Mutating a minibinder against PilT

The target is the twitching motility protein PilT from Bacillota, possibly a single domain of it.

Target sequence: MVRVIFGEKGTGNSKRIIQMANDSVDETQGSVVFIDAEGQYLFDLKHAIRFIDAGHYNINSPKMFYGFLAGIAAQDFDLQRIYVDGFRKLVKHPLNELEAMFAQIQDFADKSGIDIFIGVSEDGGEMPSYLKKYV

Starting binder: MSEEEVVEEAKELLKEIIPLVSSPRFKIVLEEAIEVGELEFLEFFYIGIISSSNTPDEELIEAFKEALKKLLEELNQ

Modelled complex:
């Protein structure tokens, strides 16, 4: 399953995603991974959450992001949830061009039994209608 | 090697290890990597793998990581 946490920059979207990840530790029997590209709010995560600094890599396209998620899933048979903050710092393509990427990731998440939560912060832009099914 | 040749070699590597995999998730993920079959995906598939370390197929994953790393390094020649 894929879910999108949509919000405007500076409106507390990172705080929401961090809180969701922390709350999920007691709800999941497998591991929880938090992928961060924001680099500003790392210290509020519970110790049980595996942290990955995506800002360390040069992820800058939908295919790179999808490959990265798939590689994380390959190495963790116990993985149940991935939380992504700072997605728009990685993939800067217009949101209306990303429908195929979200559909691919949704199908992958369903096949592999993983829940993926992606924070999407967008300044002044409207949410594309296709994205509403993930919200 | 050309980008296309590296991708095809990587896909052949993936096909060779799938029958040896005990983890259903690892098998699903390898099948997806073959189906996508694009360089940008495969490069960051490797990066995702090295960021994690929790699998019953650890020895197979380590061998795969080394083989894939070698193939990707040939792109910089």
């Amino acid at each position: 399953m894929v879910r999108v946490i949509f919000g405007e920059k500076g409106t507390g979207n990172s705080k929401r995603i961090i809180q969701m990840a922390n709350d999920s530790v007691d709800e999941t029997q497998g591991s929880v991974v938090f992928i961060d590209a924001e680099g500003q709010y790392l210290f509020d995560l519970k110790h049980a959450i595996r942290f990955i600094d995506a800002g360390h890599y040069n992820i800058n396209s939908p295919k790179m992001f999808y490959g990265f998620l798939a590689g994380i899933a390959a190495q963790d048979f116990d993985l149940q949830r991935i939380y992504v903050d700072g997605f728009r710092k990685l993939v800067k393509h217009p949101l209306n061009e990303l429908e195929a990427m979200f559909a691919q990731i949704q199908d992958f998440a369903d096949k592999s039994g993983i829940d993926i939560f992606i924070g999407v912060s967008e300044d002044g832009g409207e949410m594309p209608s296709y994205l509403k099914k993930y919200v | 090697m050309s980008e296309e040749e590296v991708v095809e070699e990587a896909k052949e590597l993936l096909k060779e290890i799938i029958p040896l995999v005990s983890s259903p998730r690892f098998k699903i993920v390898l099948e997806e990597a073959i189906e996508v079959g694009e360089l940008e995906f495969l490069e960051f598939f490797y990066i995702g793998i090295i960021s994690s370390s929790n699998t019953p197929d650890e020895e197979l994953i380590e061998a795969f990581k080394e083989a894939l790393k070698k193939l990707l390094e040939e792109l910089n020649q």

All structures and outcomes here are computed rather than measured, with each effect drawn from a comparison of predicted interfaces.

The first candidate, F41T in the binder's third helix, is expected to reduce affinity relative to the starting design, which remains the incumbent. Phe41 lies across Tyr66, Gly67 and Ala70 of a target helix, whereas threonine reaches only Tyr66. The small glycine and alanine probably leave a flat patch that a ring covers well.

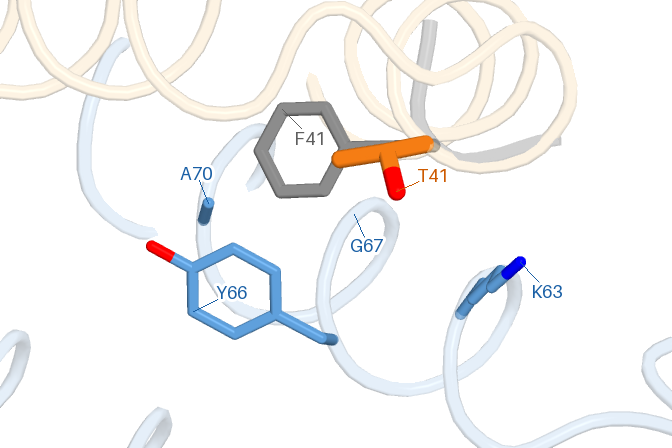
F41T near target Lys63, Tyr66, Gly67 and Ala70, with the old side chain gray, the new one orange and target residues blue, as in all close-ups. Throughout, dashed lines are the polar contacts of just the one model drawn; the discussion ignores those that don't recur across predictions.

F44G, a turn further along, is expected to enhance affinity. Phe44 touches the target's Asn58, Ile59, Met64 and Phe68, and glycine keeps only a backbone hydrogen bond with Phe68. However, binder Phe45 now contacts and hydrogen-bonds to target Gly67, and binder Ile47 reaches target Ile59. Removing the ring may let the helix settle closer, and this candidate becomes the incumbent.

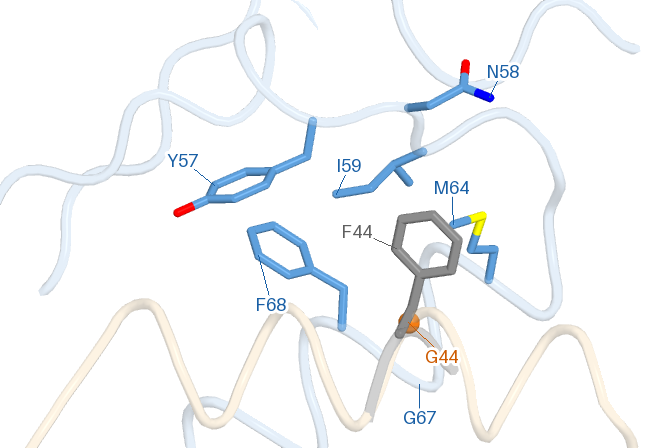
F44G with target Tyr57, Asn58, Ile59, Met64, Gly67 and Phe68.

In the binder's second helix, F26L brings a predicted gain in affinity and is carried forward alongside F44G. Both side chains rest against target Ala74, and elsewhere binder Arg25 and Phe45 lose some packing, so the contacts do not explain the gain.

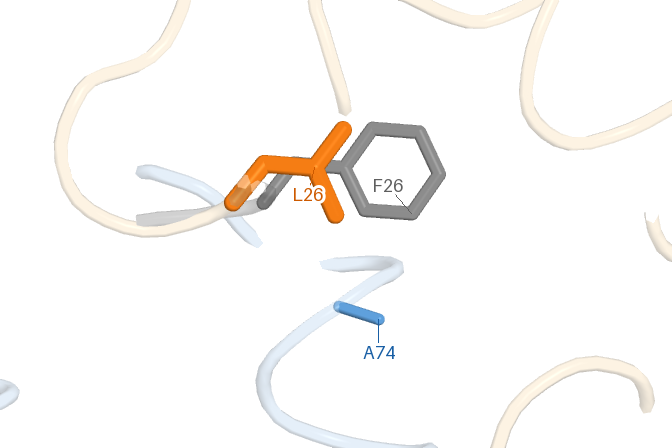
F26L beside target Ala74.

I47A is expected to leave affinity about the same, so the incumbent stands. At this third-helix position, alanine keeps isoleucine's contacts with target Tyr57 and Phe68 but loses Ile59. Binder Glu43 and Ile50 pick up target Met64 and Tyr57, respectively, which may compensate.

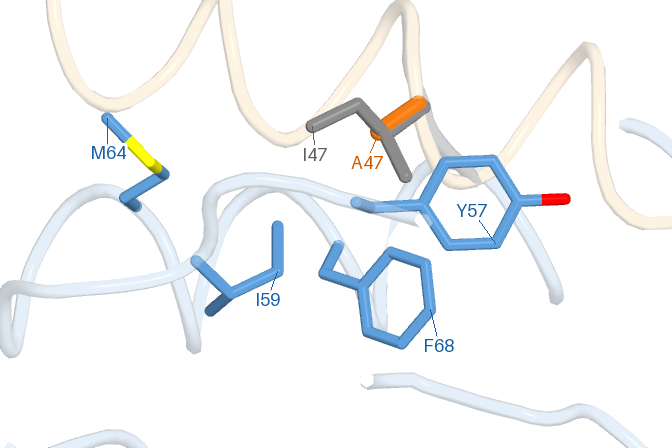
I47A with target Tyr57, Ile59, Met64 and Phe68.

With I28L, in the second helix, predicted affinity hardly changes, and the mutation is not kept. Leucine retains isoleucine's contact with target Lys111 and adds Phe108, but binder Glu32 loses Phe108. One contact seems simply to replace another.

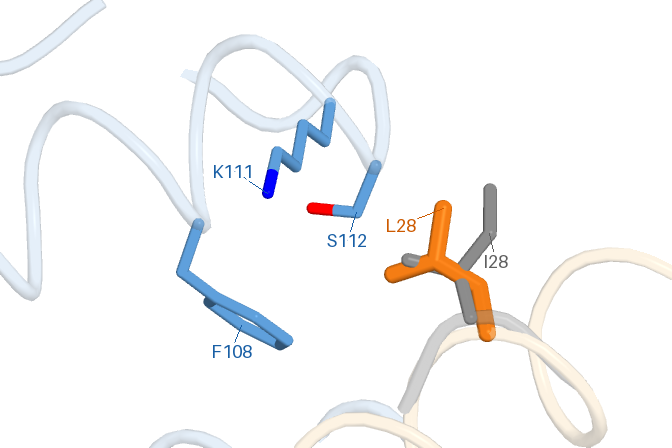
I28L near target Phe108, Lys111 and Ser112.

F45L is expected to reduce affinity and is dropped. From the third helix, Phe45 covers the target's Ala70, Gly71 and Ala74. Leucine preserves the backbone hydrogen bond to Gly67 but, of those three, touches only Ala70. Hydrophobicity alone apparently cannot replace a broad ring on this shallow surface.

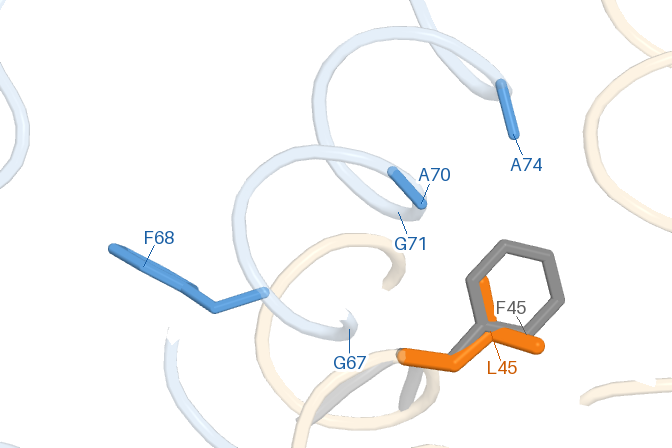
F45L against target Gly67, Phe68, Ala70, Gly71 and Ala74.

A large drop in affinity is predicted for V29K, which is rejected. Val29, in the second helix, nestles among target Ala70, Ala73, Ala74 and Phe108, while lysine retains only Ala74. Binder Arg25 also loses its hydrogen bonds to the backbone of target Phe77, Leu79 and Ser112. A long, charged side chain probably cannot fit this nonpolar site without dislodging its neighbors.

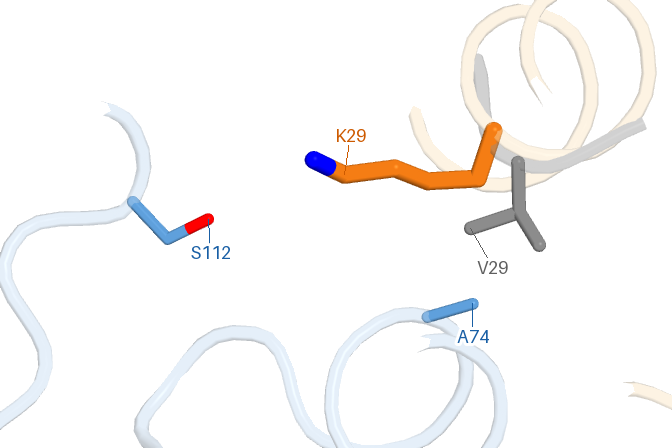
V29K with target Ala74 and Ser112, the old binder laid onto the new pose.

F45H is expected to reduce affinity sharply and is also discarded. Histidine keeps the backbone bond to target Gly67 and the contacts with Ala70 and Gly71, losing only Ala74. That seems too little to explain the size of the effect, and the likelier cost is burying a polar ring against a nonpolar surface.

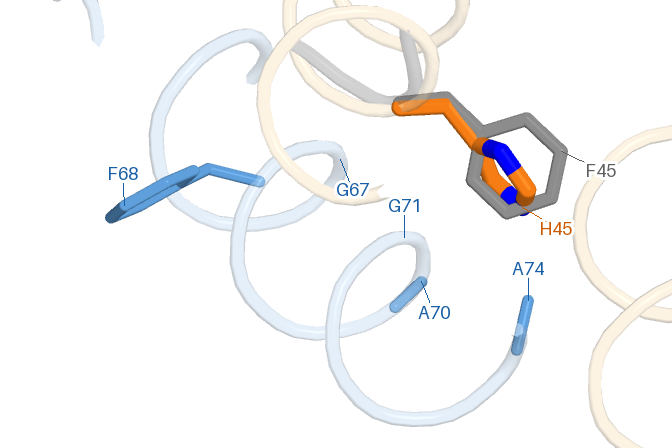
F45H against target Gly67, Phe68, Ala70, Gly71 and Ala74.

For I47Q, the prediction is essentially unchanged affinity, and the incumbent stays. Glutamine keeps isoleucine's contacts with target Tyr57, Ile59 and Phe68 and adds a hydrogen bond to the backbone of Asn58, to no net benefit. Together with the alanine result, this suggests a position tolerant in both size and polarity.

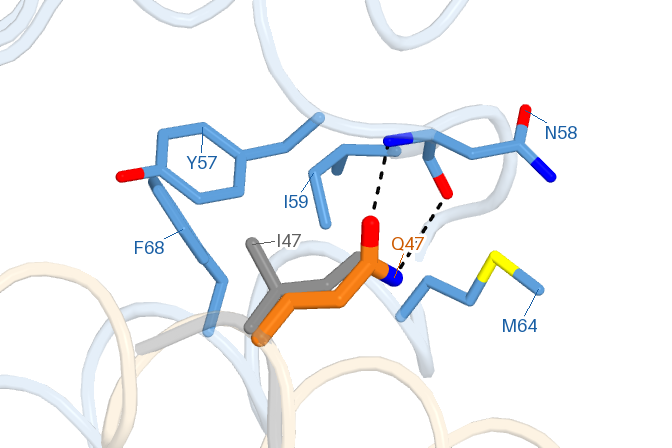
I47Q with target Tyr57, Asn58, Ile59, Met64 and Phe68.

T55N, in the loop after the third helix, is expected to reduce affinity and is not adopted. Thr55 leans against target Gln75. Asparagine does too, adding hydrogen bonds to Gln75 and the backbone of target Ala74, while binder Val29 loses target Ala73. The contacts offer no clear explanation, though new hydrogen bonds need not repay the cost of stripping water from polar groups.

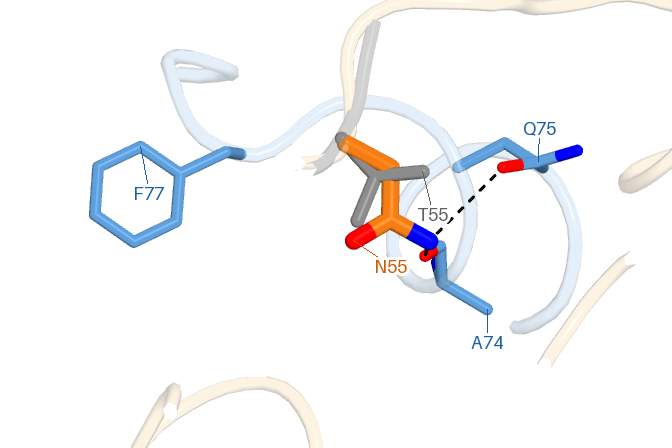
T55N near target Ala74, Gln75 and Phe77.

Predicted affinity falls steeply with F41G, so the incumbent keeps its phenylalanine. The ring's packing against target Tyr66, Gly67 and Ala70 gives way to glancing contact with Lys63 and Gly67. Binder Glu32 also loses its packing against target Tyr66 and ends up near the like-charged Asp107. Unlike the ring at position 44, this one appears to support the interface around it.

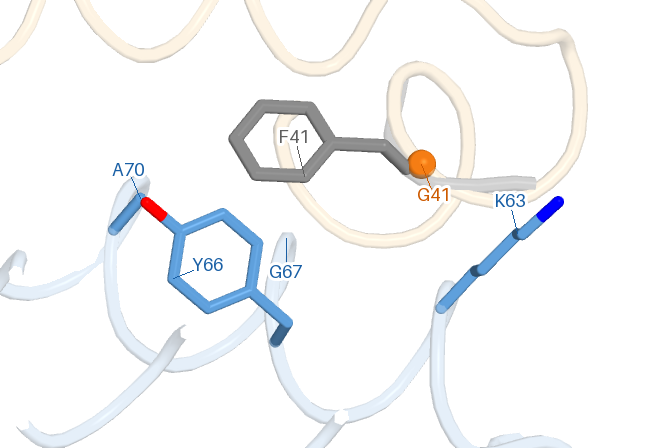
F41G near target Lys63, Tyr66, Gly67 and Ala70.

F41L is likewise expected to reduce affinity greatly and is set aside. Leucine touches target Tyr66 but misses Gly67 and Ala70, and binder Val29 and Glu32 lose target Ala73 and Phe108, respectively. Since leucine fares worse than the smaller threonine did on the starting design, the ring's flat shape may matter more than bulk.

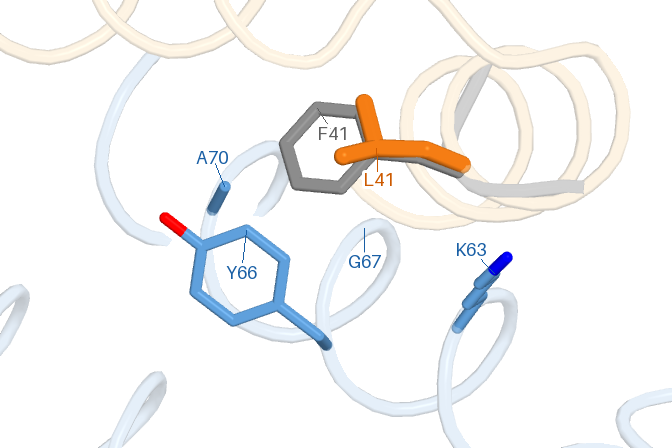
F41L near target Lys63, Tyr66, Gly67 and Ala70.

F45A lowers the expected affinity and is not retained. The backbone bond to target Gly67 survives, but the ring's contacts with Ala70, Gly71 and Ala74 all vanish. Alanine still does less harm than histidine, which fits the idea that leaving this patch uncovered costs less than covering it with something polar.

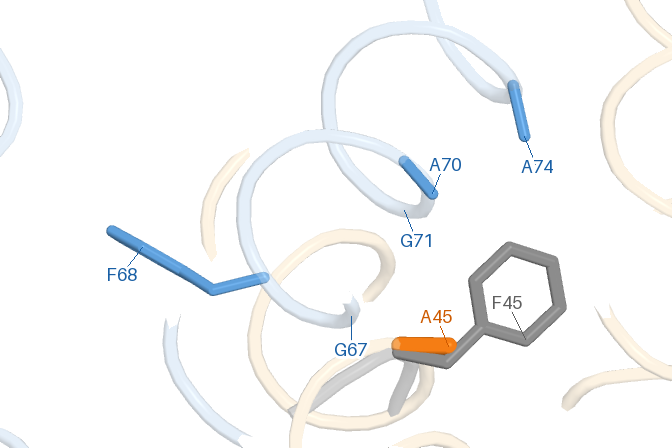
F45A against target Gly67, Phe68, Ala70, Gly71 and Ala74.

No appreciable change in affinity is expected from E32F, leaving the incumbent in place. Glu32, in the second helix, hydrogen-bonds to target Tyr66, touches Phe108 and forms a salt bridge with Lys111. Phenylalanine gives up the polar interactions and lies against Asp107, Phe108 and Lys111, apparently an even trade.

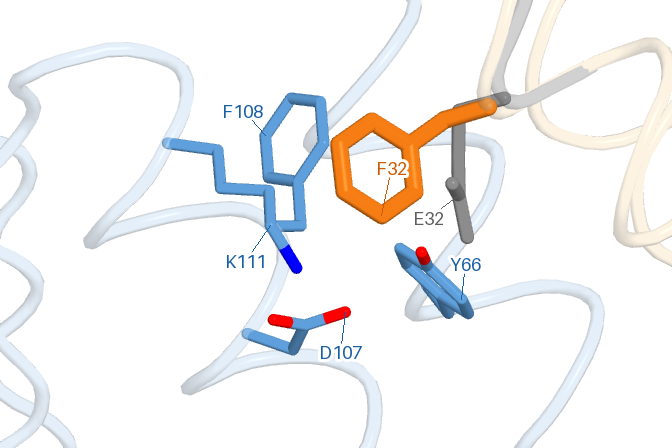
E32F with target Tyr66, Asp107, Phe108 and Lys111.

I28D is expected to reduce affinity and is passed over. Ile28 rests against target Lys111, but aspartate makes no lasting contact despite its complementary charge, and binder Val29 and Glu32 again lose target Ala73 and Phe108. Given that leucine is tolerated, this position probably relies on nonpolar contact with the lysine's hydrocarbon stem.

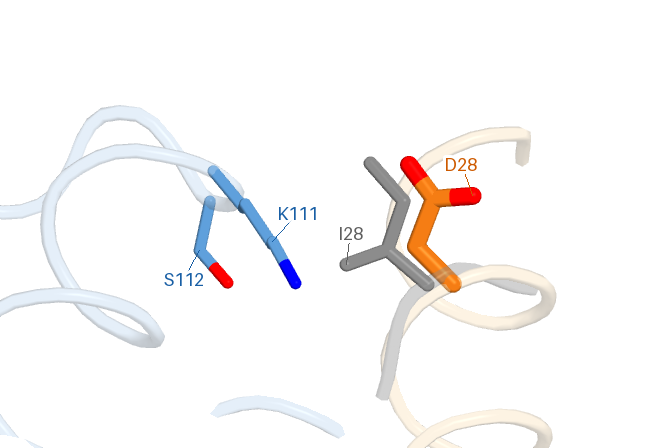
I28D near target Lys111 and Ser112.

I50S, at the end of the third helix, is expected to enhance affinity greatly and becomes the incumbent. Ile50 only grazes target Tyr57, and serine has no persistent target contact, but binder Ser53 gains a hydrogen bond to target Gln75. A small polar residue may let the adjoining loop sit better, although the contacts only partly account for so large an effect.

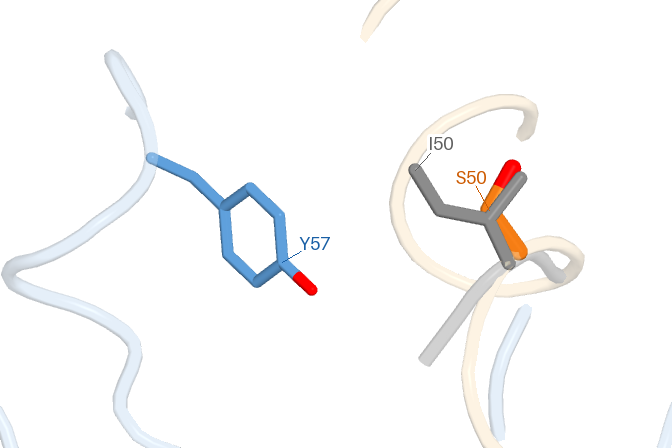
I50S near target Tyr57.

The best design overall combines F26L, F44G and I50S. Its modelled interface is confident, and its predicted affinity is far higher than that of the starting design.

Final binder: MSEEEVVEEAKELLKEIIPLVSSPRLKIVLEEAIEVGELEFLEGFYIGISSSSNTPDEELIEAFKEALKKLLEELNQ

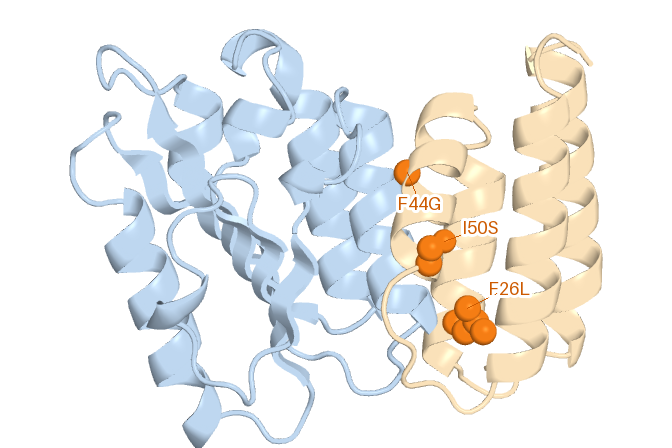
The whole final complex, with the target pale blue, the binder pale orange and side chains that differ from the start as orange spheres.

The predictions favor a binder that covers the target's glycine- and alanine-rich helix face, from Tyr66 to Ala74, with close-fitting nonpolar side chains. Binder positions 41 and 45 carry this interface and prefer phenylalanine to every replacement tried, while a compact valine at 29 fills the site beside target Phe108. Position 28 favors an aliphatic residue against target Lys111. Around this core, binder Arg25 bonds to the target backbone, Glu38 pairs with target Lys63, and Asn54 bonds to target Gln75, Asp76 and Phe77, though these three binder residues were never varied.

Smaller side chains are favored at three places: glycine at 44, serine at 50 and leucine at 26. Positions 32 and 47 accept quite different chemistries. The changes to avoid, by these predictions, are losing either central ring, putting a polar ring at 45, and introducing lysine at 29 or aspartate at 28. Extra hydrogen bonds are no guarantee of higher predicted affinity either, as glutamine at 47 and asparagine at 55 show.